Side-chain preferences of a nanobody modelled against a single-stranded DNA-binding protein

The target was a single-stranded DNA-binding protein from Erysipelotrichaceae, possibly one domain of the full chain. The site lay mainly on its beta strands and extended onto adjoining loops. All structures and changes in binding were computed, and none was measured experimentally.

Target sequence: MINYMMLEGRLINDPQPIKLEKNLKLQFQLEFNYFGNKTGVINCSVWNEKAKELTYLEKGMKIVAAGSLVPLEWDNKKTGLKSHGHEFRITDARKID

Starting nanobody sequence: QVQLQESGGGLVQAGGSLRLSCVASGRYANVDEVVWFRQAPGKERKFVAAIVGDRTNFAESVKGRFTISRDNAKNTVHLQMNSLKPEDTAVYYCHSEDPYLKIEYWGKGTQVTVSS

A model of the two together, with the target as the first chain:
């Protein structure tokens, strides 16, 4: 079963580094186009050595990225319900433009 | 980035009904998770109802009287309030959150007044 995704997108925020025990996570959101001229946003993460390589990225930069789609779930105390989302876990990326 | 706007408030007699709307606008606005709160004069803001995906949750004081629905095409959530009581008098706020960035969005509120 394949779980692979590739997107060209633009960062809509500066990446946020998060230190987690032995791991480094870099977190940001990408804007991407679909169906020609429609836009969407996806939550992105990059880990460890690849995260260190990508700390130079800034809001507004365009990248092409590849990785996998990871579901997220958490309890939301304001709603009293479980929230669901997704994260693009990037394993390869390069700046374009 | 996201703006929320409530509408549909007003004055109604006890036992009546009102339908509130919360419209999300702005870049990447959505209504996937929306919460209604209300605040009576001099009181704390209190939870009323929430919609997350196709699931809903209601405060005990409004269960059976209020329902909540979503219109994704219009980026709108509706709160249908039936069998209104004077105790329901409050400013009603819609609320949404970007769960990844932890950014909260609040509307400016709409007044609901239920007369006896």
């Amino acid at each position: 079963m394949i779980n692979y995704m590739m997107l060209e997108g633009r960062l809509i925020n500066d990446p946020q580094p998060i230190k987690l025990e032995k791991n480094l996570k870099l977190q940001f959101q990408l804007e991407f186009n679909y169906f020609g001229n429609k836009t969407g946003v996806i939550n992105c993460s990059v880990w460890n050595e690849k995260a260190k390589e990508l700390t130079y990225l800034e809001k507004g930069m365009k990248i092409v990225a590849a990785g996998s789609l990871v579901p997220l779930e958490w309890d939301n105390k304001k709603t009293g319900l479980k929230s669901h989302g997704h994260e693009f876990r990037i394993t390869d990326a390069r700046k374009i433009d | 980035q996201v703006q929320l706007q409530e509408s549909g408030g007003g004055l109604v007699q006890a036992g009546g009904s009102l339908r509130l709307s919360c419209v999300a606008s702005g870049r990447y606005a959505n209504v996937d998770e929306v919460v209604w709160f209300r605040q009576a004069p001099g009181k704390e803001r209190k939870f009323v109802a929430a919609i997350v995906g196709d699931r809903t949750n209601f405060a005990e004081s409004v269960k059976g009287r209020f329902t909540i629905s979503r219109d994704n095409a219009k980026n709108t959530v509706h709160l249908q309030m039936n069998s209104l009581k004077p105790e329901d008098t409050a400013v009603y706020y819609c609320h949404s959150e970007d769960p990844y960035l932890k950014i909260e969005y609040w509307g400016k509120g709409t007044q609901v007044t239920v007369s006896s």

Residues were numbered sequentially along each chain, without an antibody numbering scheme. Each mutant was made from, and compared with, the best design so far, termed the template. All edits were in the binder.

In the D98Y/L101V mutant, the predicted bond with the target was weaker than in the template. Both positions lay in CDR3, where D98 had hydrogen-bonded to target Q29 and L101 had rested against it. The mutant could not be placed reliably, so its contacts were unknown.

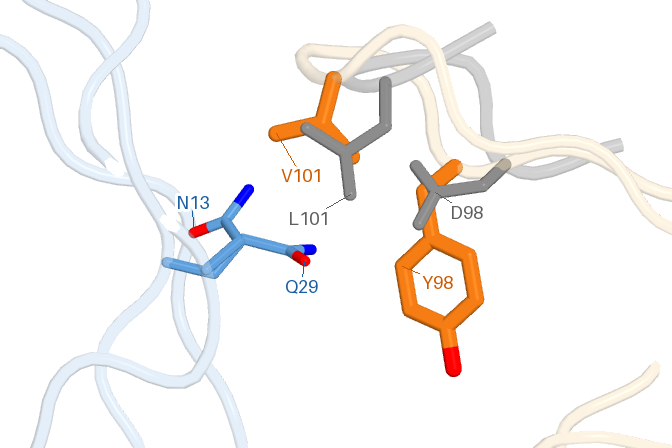
D98Y and L101V near target N13 and Q29, with old side chains in gray, new ones in orange and target residues in blue. Here and below, any dashes link polar atoms that lie close in one sampled model; the text follows the consensus of the predictions, so the two can differ.

The E33F/H95R mutant's computed affinity sank far below the template's. E33 in CDR1 had hydrogen-bonded to target N76 and S83, and H95 in CDR3 had lain against target K78. No dependable pose emerged, but phenylalanine cannot form those bonds, and arginine may have been repelled by the lysine.

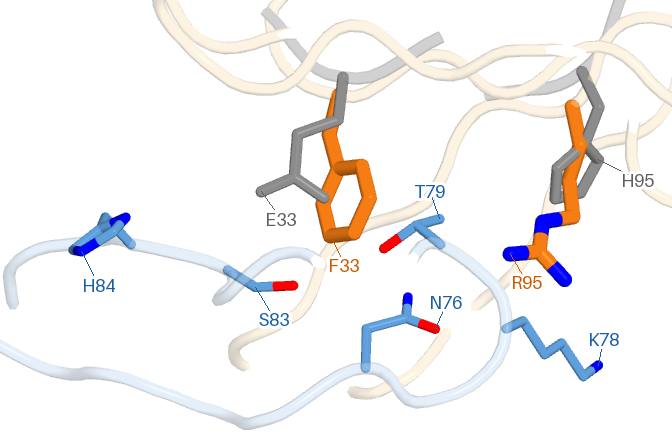
E33F and H95R with target N76, K78 and S83.

With E33Q and Y100L, modelled binding got worse. Y100 in CDR3 had contacted target Q27, Q29, N43 and L72 and hydrogen-bonded to target E87 and the backbones linking it with the site at target Q27 and C44. Leucine lacks the ring and hydroxyl, and glutamine lacks glutamate's charge, but the pose was too uncertain to separate their effects.

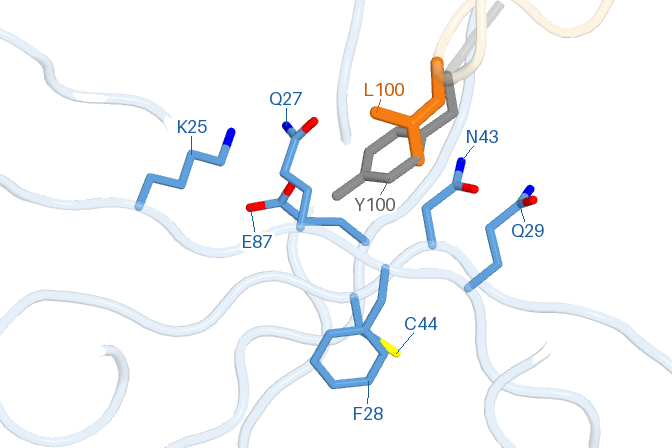
Y100L with target Q27, N43, C44 and E87.

The Y28R/N57R mutant was predicted to keep roughly the template's affinity. In CDR1, R28 replaced the tyrosine's hydrogen bond to target E31 with a salt bridge, keeping contact with target V41 but losing target I12. In CDR2, R57 preserved the bond to the target T79 backbone and contact with target L81, and also reached target G80. Such like-for-like exchanges may explain the tie, and the template was kept.

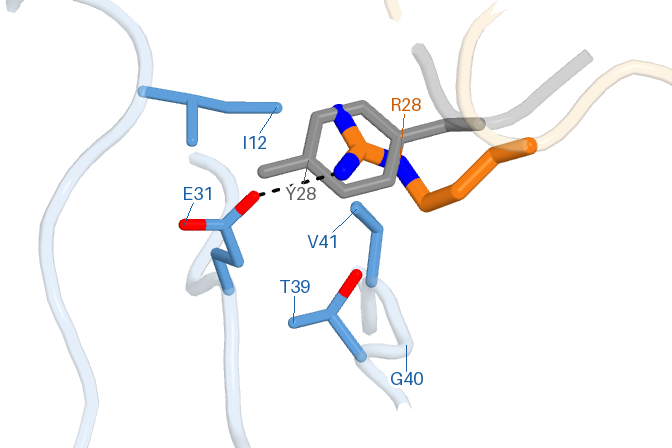
Y28R with target I12, E31 and V41.

F58Y and D98N were evaluated together, and the predicted effect was about neutral. Position 58 in CDR2 made no lasting contact with either side chain. N98 only grazed target Q29, suggesting that the aspartate's hydrogen bond was dispensable. Neither edit was retained.

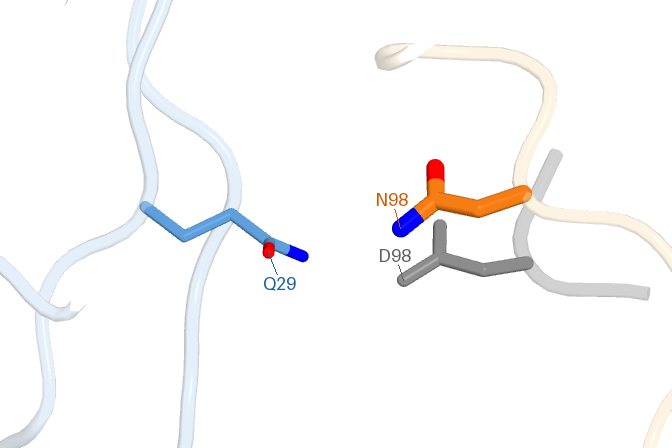
D98N with target Q29.

The Y28H mutant showed improved binding in the model. Histidine kept the hydrogen bond to target E31 and the packing against target E31 and V41, while exchanging target I12 for T39 and G40. The smaller polar ring apparently fitted this strand better, although binder E33 lost its bond to target N76. Y28H entered the template.

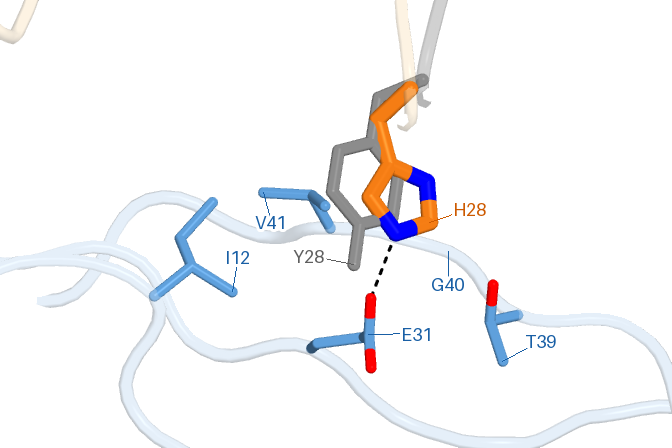
Y28H with target I12, E31, T39, G40 and V41.

In the L101Y mutant, the computed bond was weaker than in the template. Leucine had touched target N13 and Q29, whereas tyrosine lay against target Q27. Binder E33 regained target N76, but binder Y100 lost its backbone hydrogen bond to target Q27, suggesting that the bulky ring disturbed its neighbour.

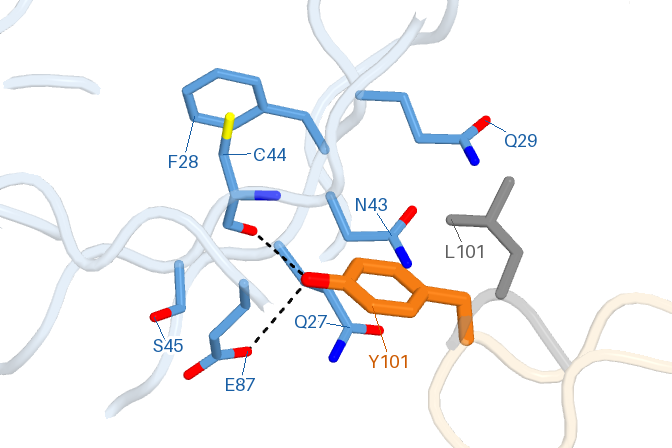
L101Y with target Q27, F28 and Q29.

The V35T/L101M mutant's predicted affinity rose above the template's. Position 35 in CDR1 only brushed target K78 and T79, before and after. M101 gave up target N13 but spread across target Q16, Q27, F28 and Q29, as a flexible, unbranched chain can. Binder F37 in the framework gained contact with target K78, while binder H95 lost a hydrogen bond to it. Methionine was the likelier contributor, though not isolated, and both edits were carried forward.

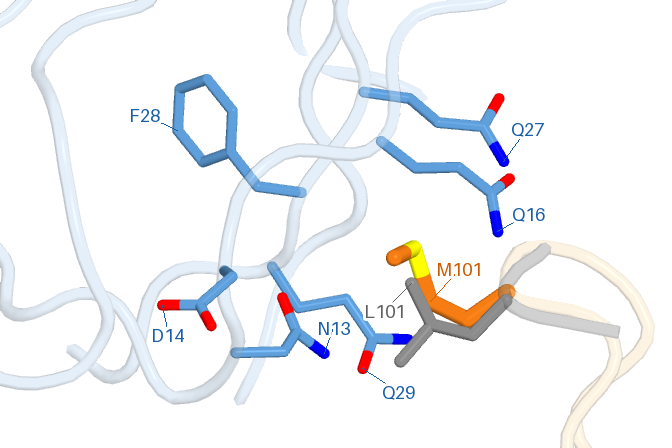
L101M with target N13, Q16, Q27, F28 and Q29.

With E33N and Y100M, modelled binding became much worse. E33 had bonded to target S83, and Y100 had fitted among target Q27, N43, C44, L72 and E87. No reliable pose was obtained. Asparagine may have been too short, and methionine a poor substitute for a flat ring with a hydroxyl.

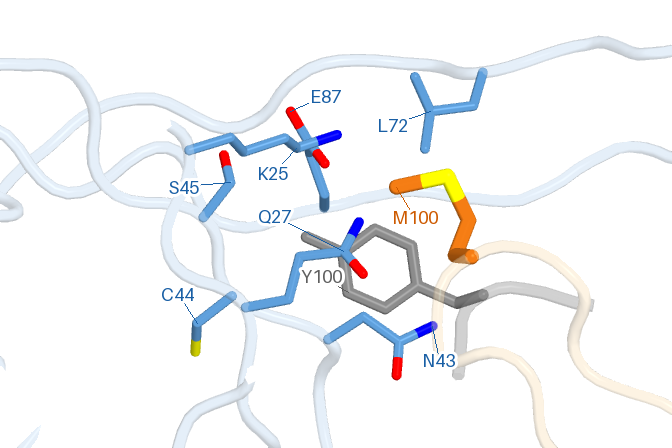
Y100M with target Q27, N43, C44, L72 and E87.

The A50Q/V52Y mutant was expected to lose much of the template's affinity. These small CDR2 residues had both met target T79, with V52 also touching target L81. Larger side chains plausibly crowded this surface, although the uncertain pose could not confirm it.

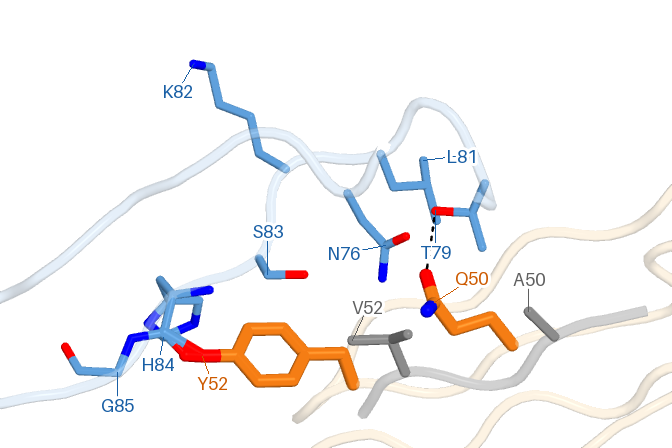
A50Q and V52Y with target T79 and L81.

R55K and Y100Q were assessed together, and the prediction was strongly unfavorable. In CDR2, K55 still touched target L81 but lacked arginine's hydrogen bond to the target K82 backbone. Q100 contacted and bonded to target N43 alone, abandoning the rest of the tyrosine's network. Either loss could have contributed.

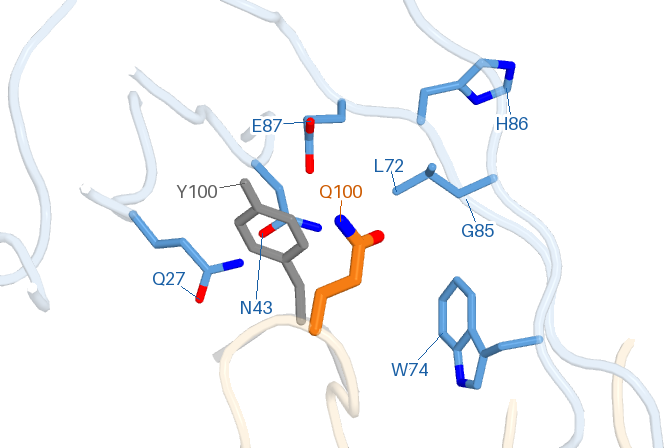
Y100Q with target Q27, N43, L72 and E87.

The E33P/T35R mutant showed greatly reduced binding in the model and could not be positioned with confidence. Proline could not replace the glutamate's bond to target S83 and may have strained CDR1. Arginine put a long, positive chain where threonine had just reached target K78 and T79.

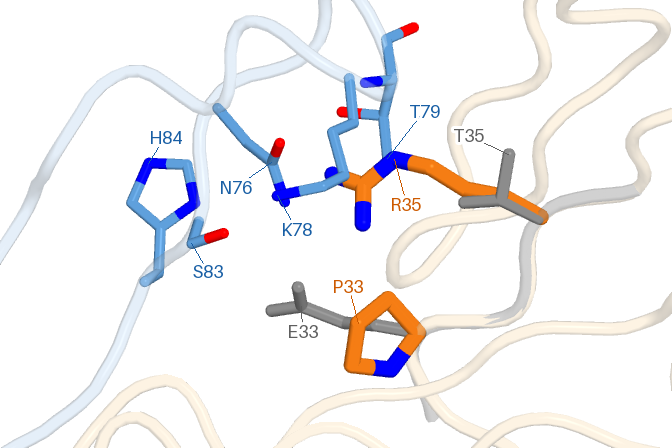
E33P and T35R, with the mutant laid onto the template's pose, near target K78, T79 and S83.

In the V52L/Y100P mutant, the predicted bond was far weaker than in the template. Its placement was unresolved. Leucine added bulk where valine had met target T79 and L81, while proline removed both the aromatic ring and the backbone NH at a position that had bonded to target Q27 through its backbone.

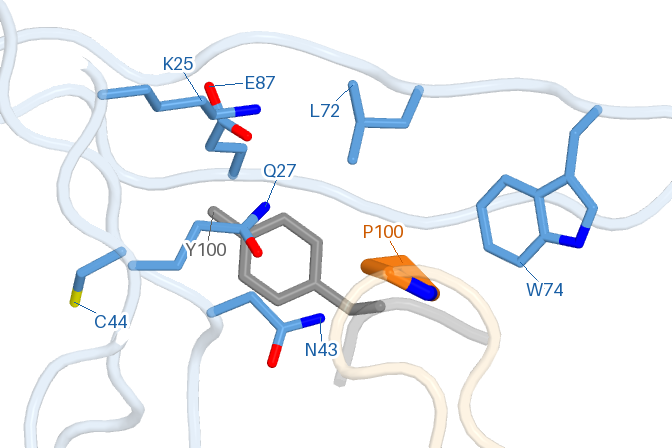
Y100P with target Q27, N43, C44 and L72.

The D98R/Y100H mutant's computed affinity fell far below the template's. R98 lost target Q29 and found no steady partner. H100 bonded to target N43 and still touched target L72, but no longer engaged target Q27, C44 or E87, perhaps because its ring was too short. A new bond from binder E97 to target N76 did not compensate.

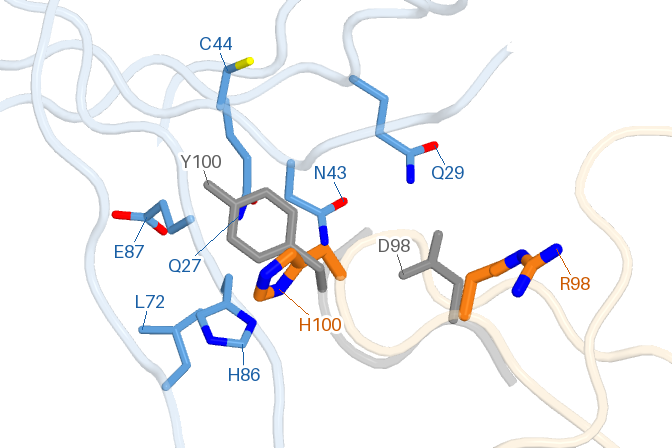
D98R and Y100H with target Q27, Q29, N43 and L72.

With D98E, modelled binding stayed about where it was. The longer acid kept the hydrogen bond to target Q29 and also packed against it, and binder M101 picked up target N13. These additions brought no clear benefit, and the template kept aspartate.

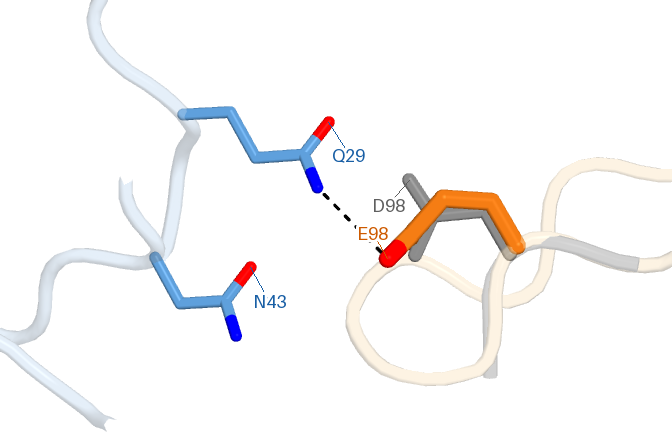
D98E with target Q29 and N43.

The Y100N mutant was predicted to lose affinity heavily. Asparagine replaced the tyrosine's network with a backbone-to-backbone bond to target N43 and a bond to the target H86 backbone. Binder E97 gained target N76, but binder D98 lost target Q29 and binder M101 lost target Q27 and F28. This single edit suggested that Y100 held the surrounding loop in place.

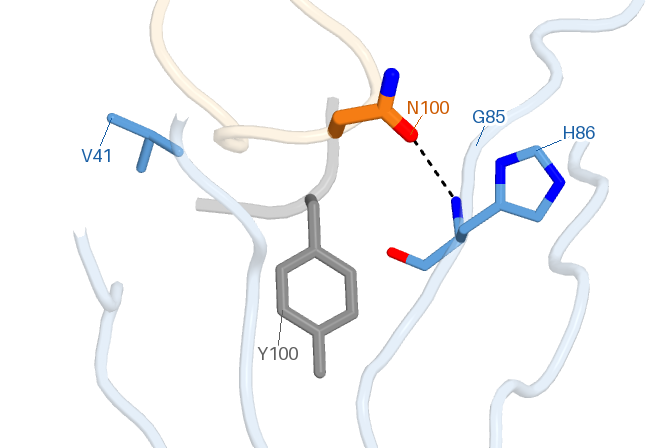
Y100N, with the old binder laid onto the new pose, near target V41, G85 and H86.

D98H was evaluated alone, and its computed effect was strongly unfavorable. Like aspartate, histidine hydrogen-bonded to target Q29, and it packed there too, so the contacts did not explain the loss.

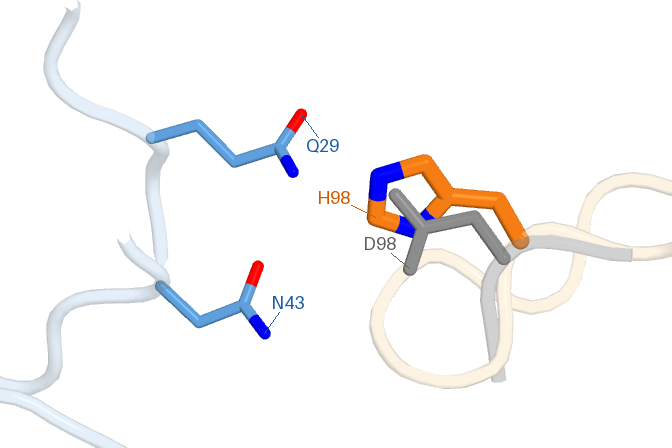
D98H with target Q29 and N43.

The D32K/V34M mutant showed improved predicted binding. Neither CDR1 position contacted the target steadily before or after, and binder R55 lost its packing against target L81. The contacts left the gain unexplained, though altered charge or loop support might have contributed. Both edits joined the template.

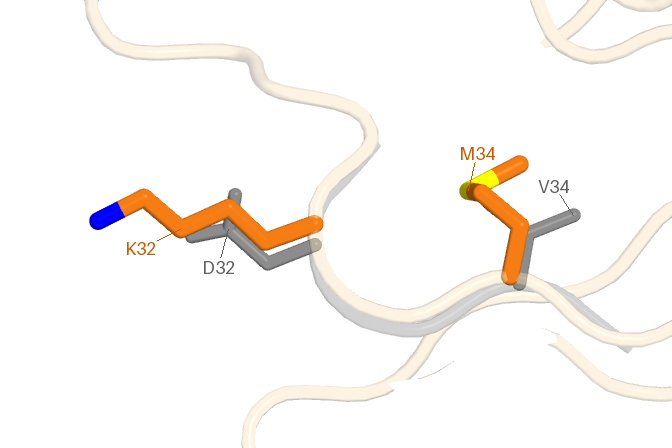
D32K and V34M, with no target residue close enough to be drawn.

In the H28Y/M101L mutant, the modelled bond was far weaker than in the template. Both edits restored starting residues. Y28 kept target E31 and V41 and regained target I12, but lost target G40 and histidine's hydrogen bond to target T39. L101 retained only target Q29, giving up target F28 and the contact and backbone bond with target Q16. Binder Y100 also lost target W74. This agreed with the earlier gains at these positions, without apportioning the loss.

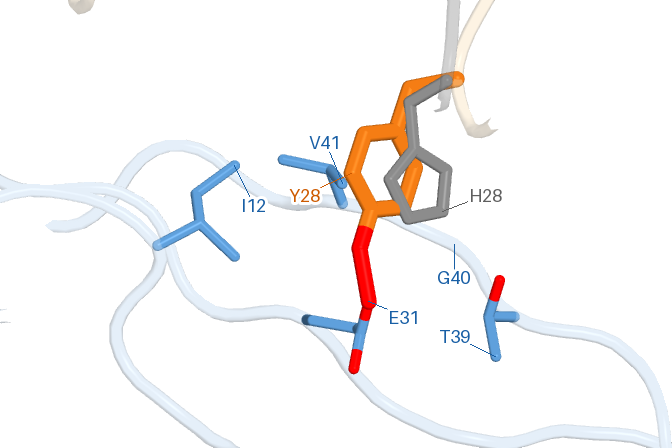
H28Y with target I12, E31, T39, G40 and V41.

The best design overall carried Y28H, D32K, V34M, V35T and L101M. Its predicted binding was far better than that of the starting nanobody, and its interface was modelled with moderate confidence.

Final nanobody sequence: QVQLQESGGGLVQAGGSLRLSCVASGRHANVKEMTWFRQAPGKERKFVAAIVGDRTNFAESVKGRFTISRDNAKNTVHLQMNSLKPEDTAVYYCHSEDPYMKIEYWGKGTQVTVSS

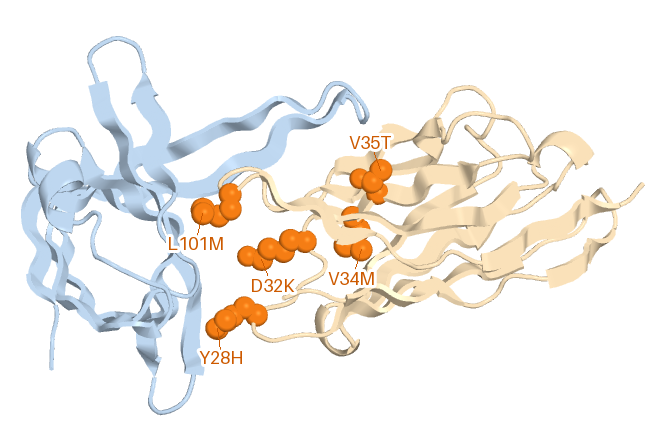
The whole final complex, with the target in pale blue, the binder in pale orange and side chains differing from the start as orange spheres.

Against this target, the predictions most clearly favored tyrosine at binder position 100, packed among target Q27, N43, L72 and W74 and bonded to target E87 and the target C44 backbone. Every mutant replacing it fared worse, though only asparagine was tested alone. Beside it, flexible methionine at 101 suited the surface of target Q16, F28 and Q29, whereas tyrosine did not. Position 98 tolerated aspartate, glutamate or asparagine, while mutants with a ring or arginine there lost predicted affinity.

In CDR1, the predictions favored histidine at 28, bonding to target E31 and T39 beside the salt bridge from binder R27 to target E31. Lysine at 32, methionine at 34 and threonine at 35 accompanied gains without being tested individually. Paired edits also argued, less firmly, for keeping binder E33 bonded to target S83, binder R55 bonded to the target K82 backbone, and small side chains at binder 50 and 52 against target T79 and L81. Added bulk there, and arginine at binder 35 or 95 near target K78, appeared best avoided.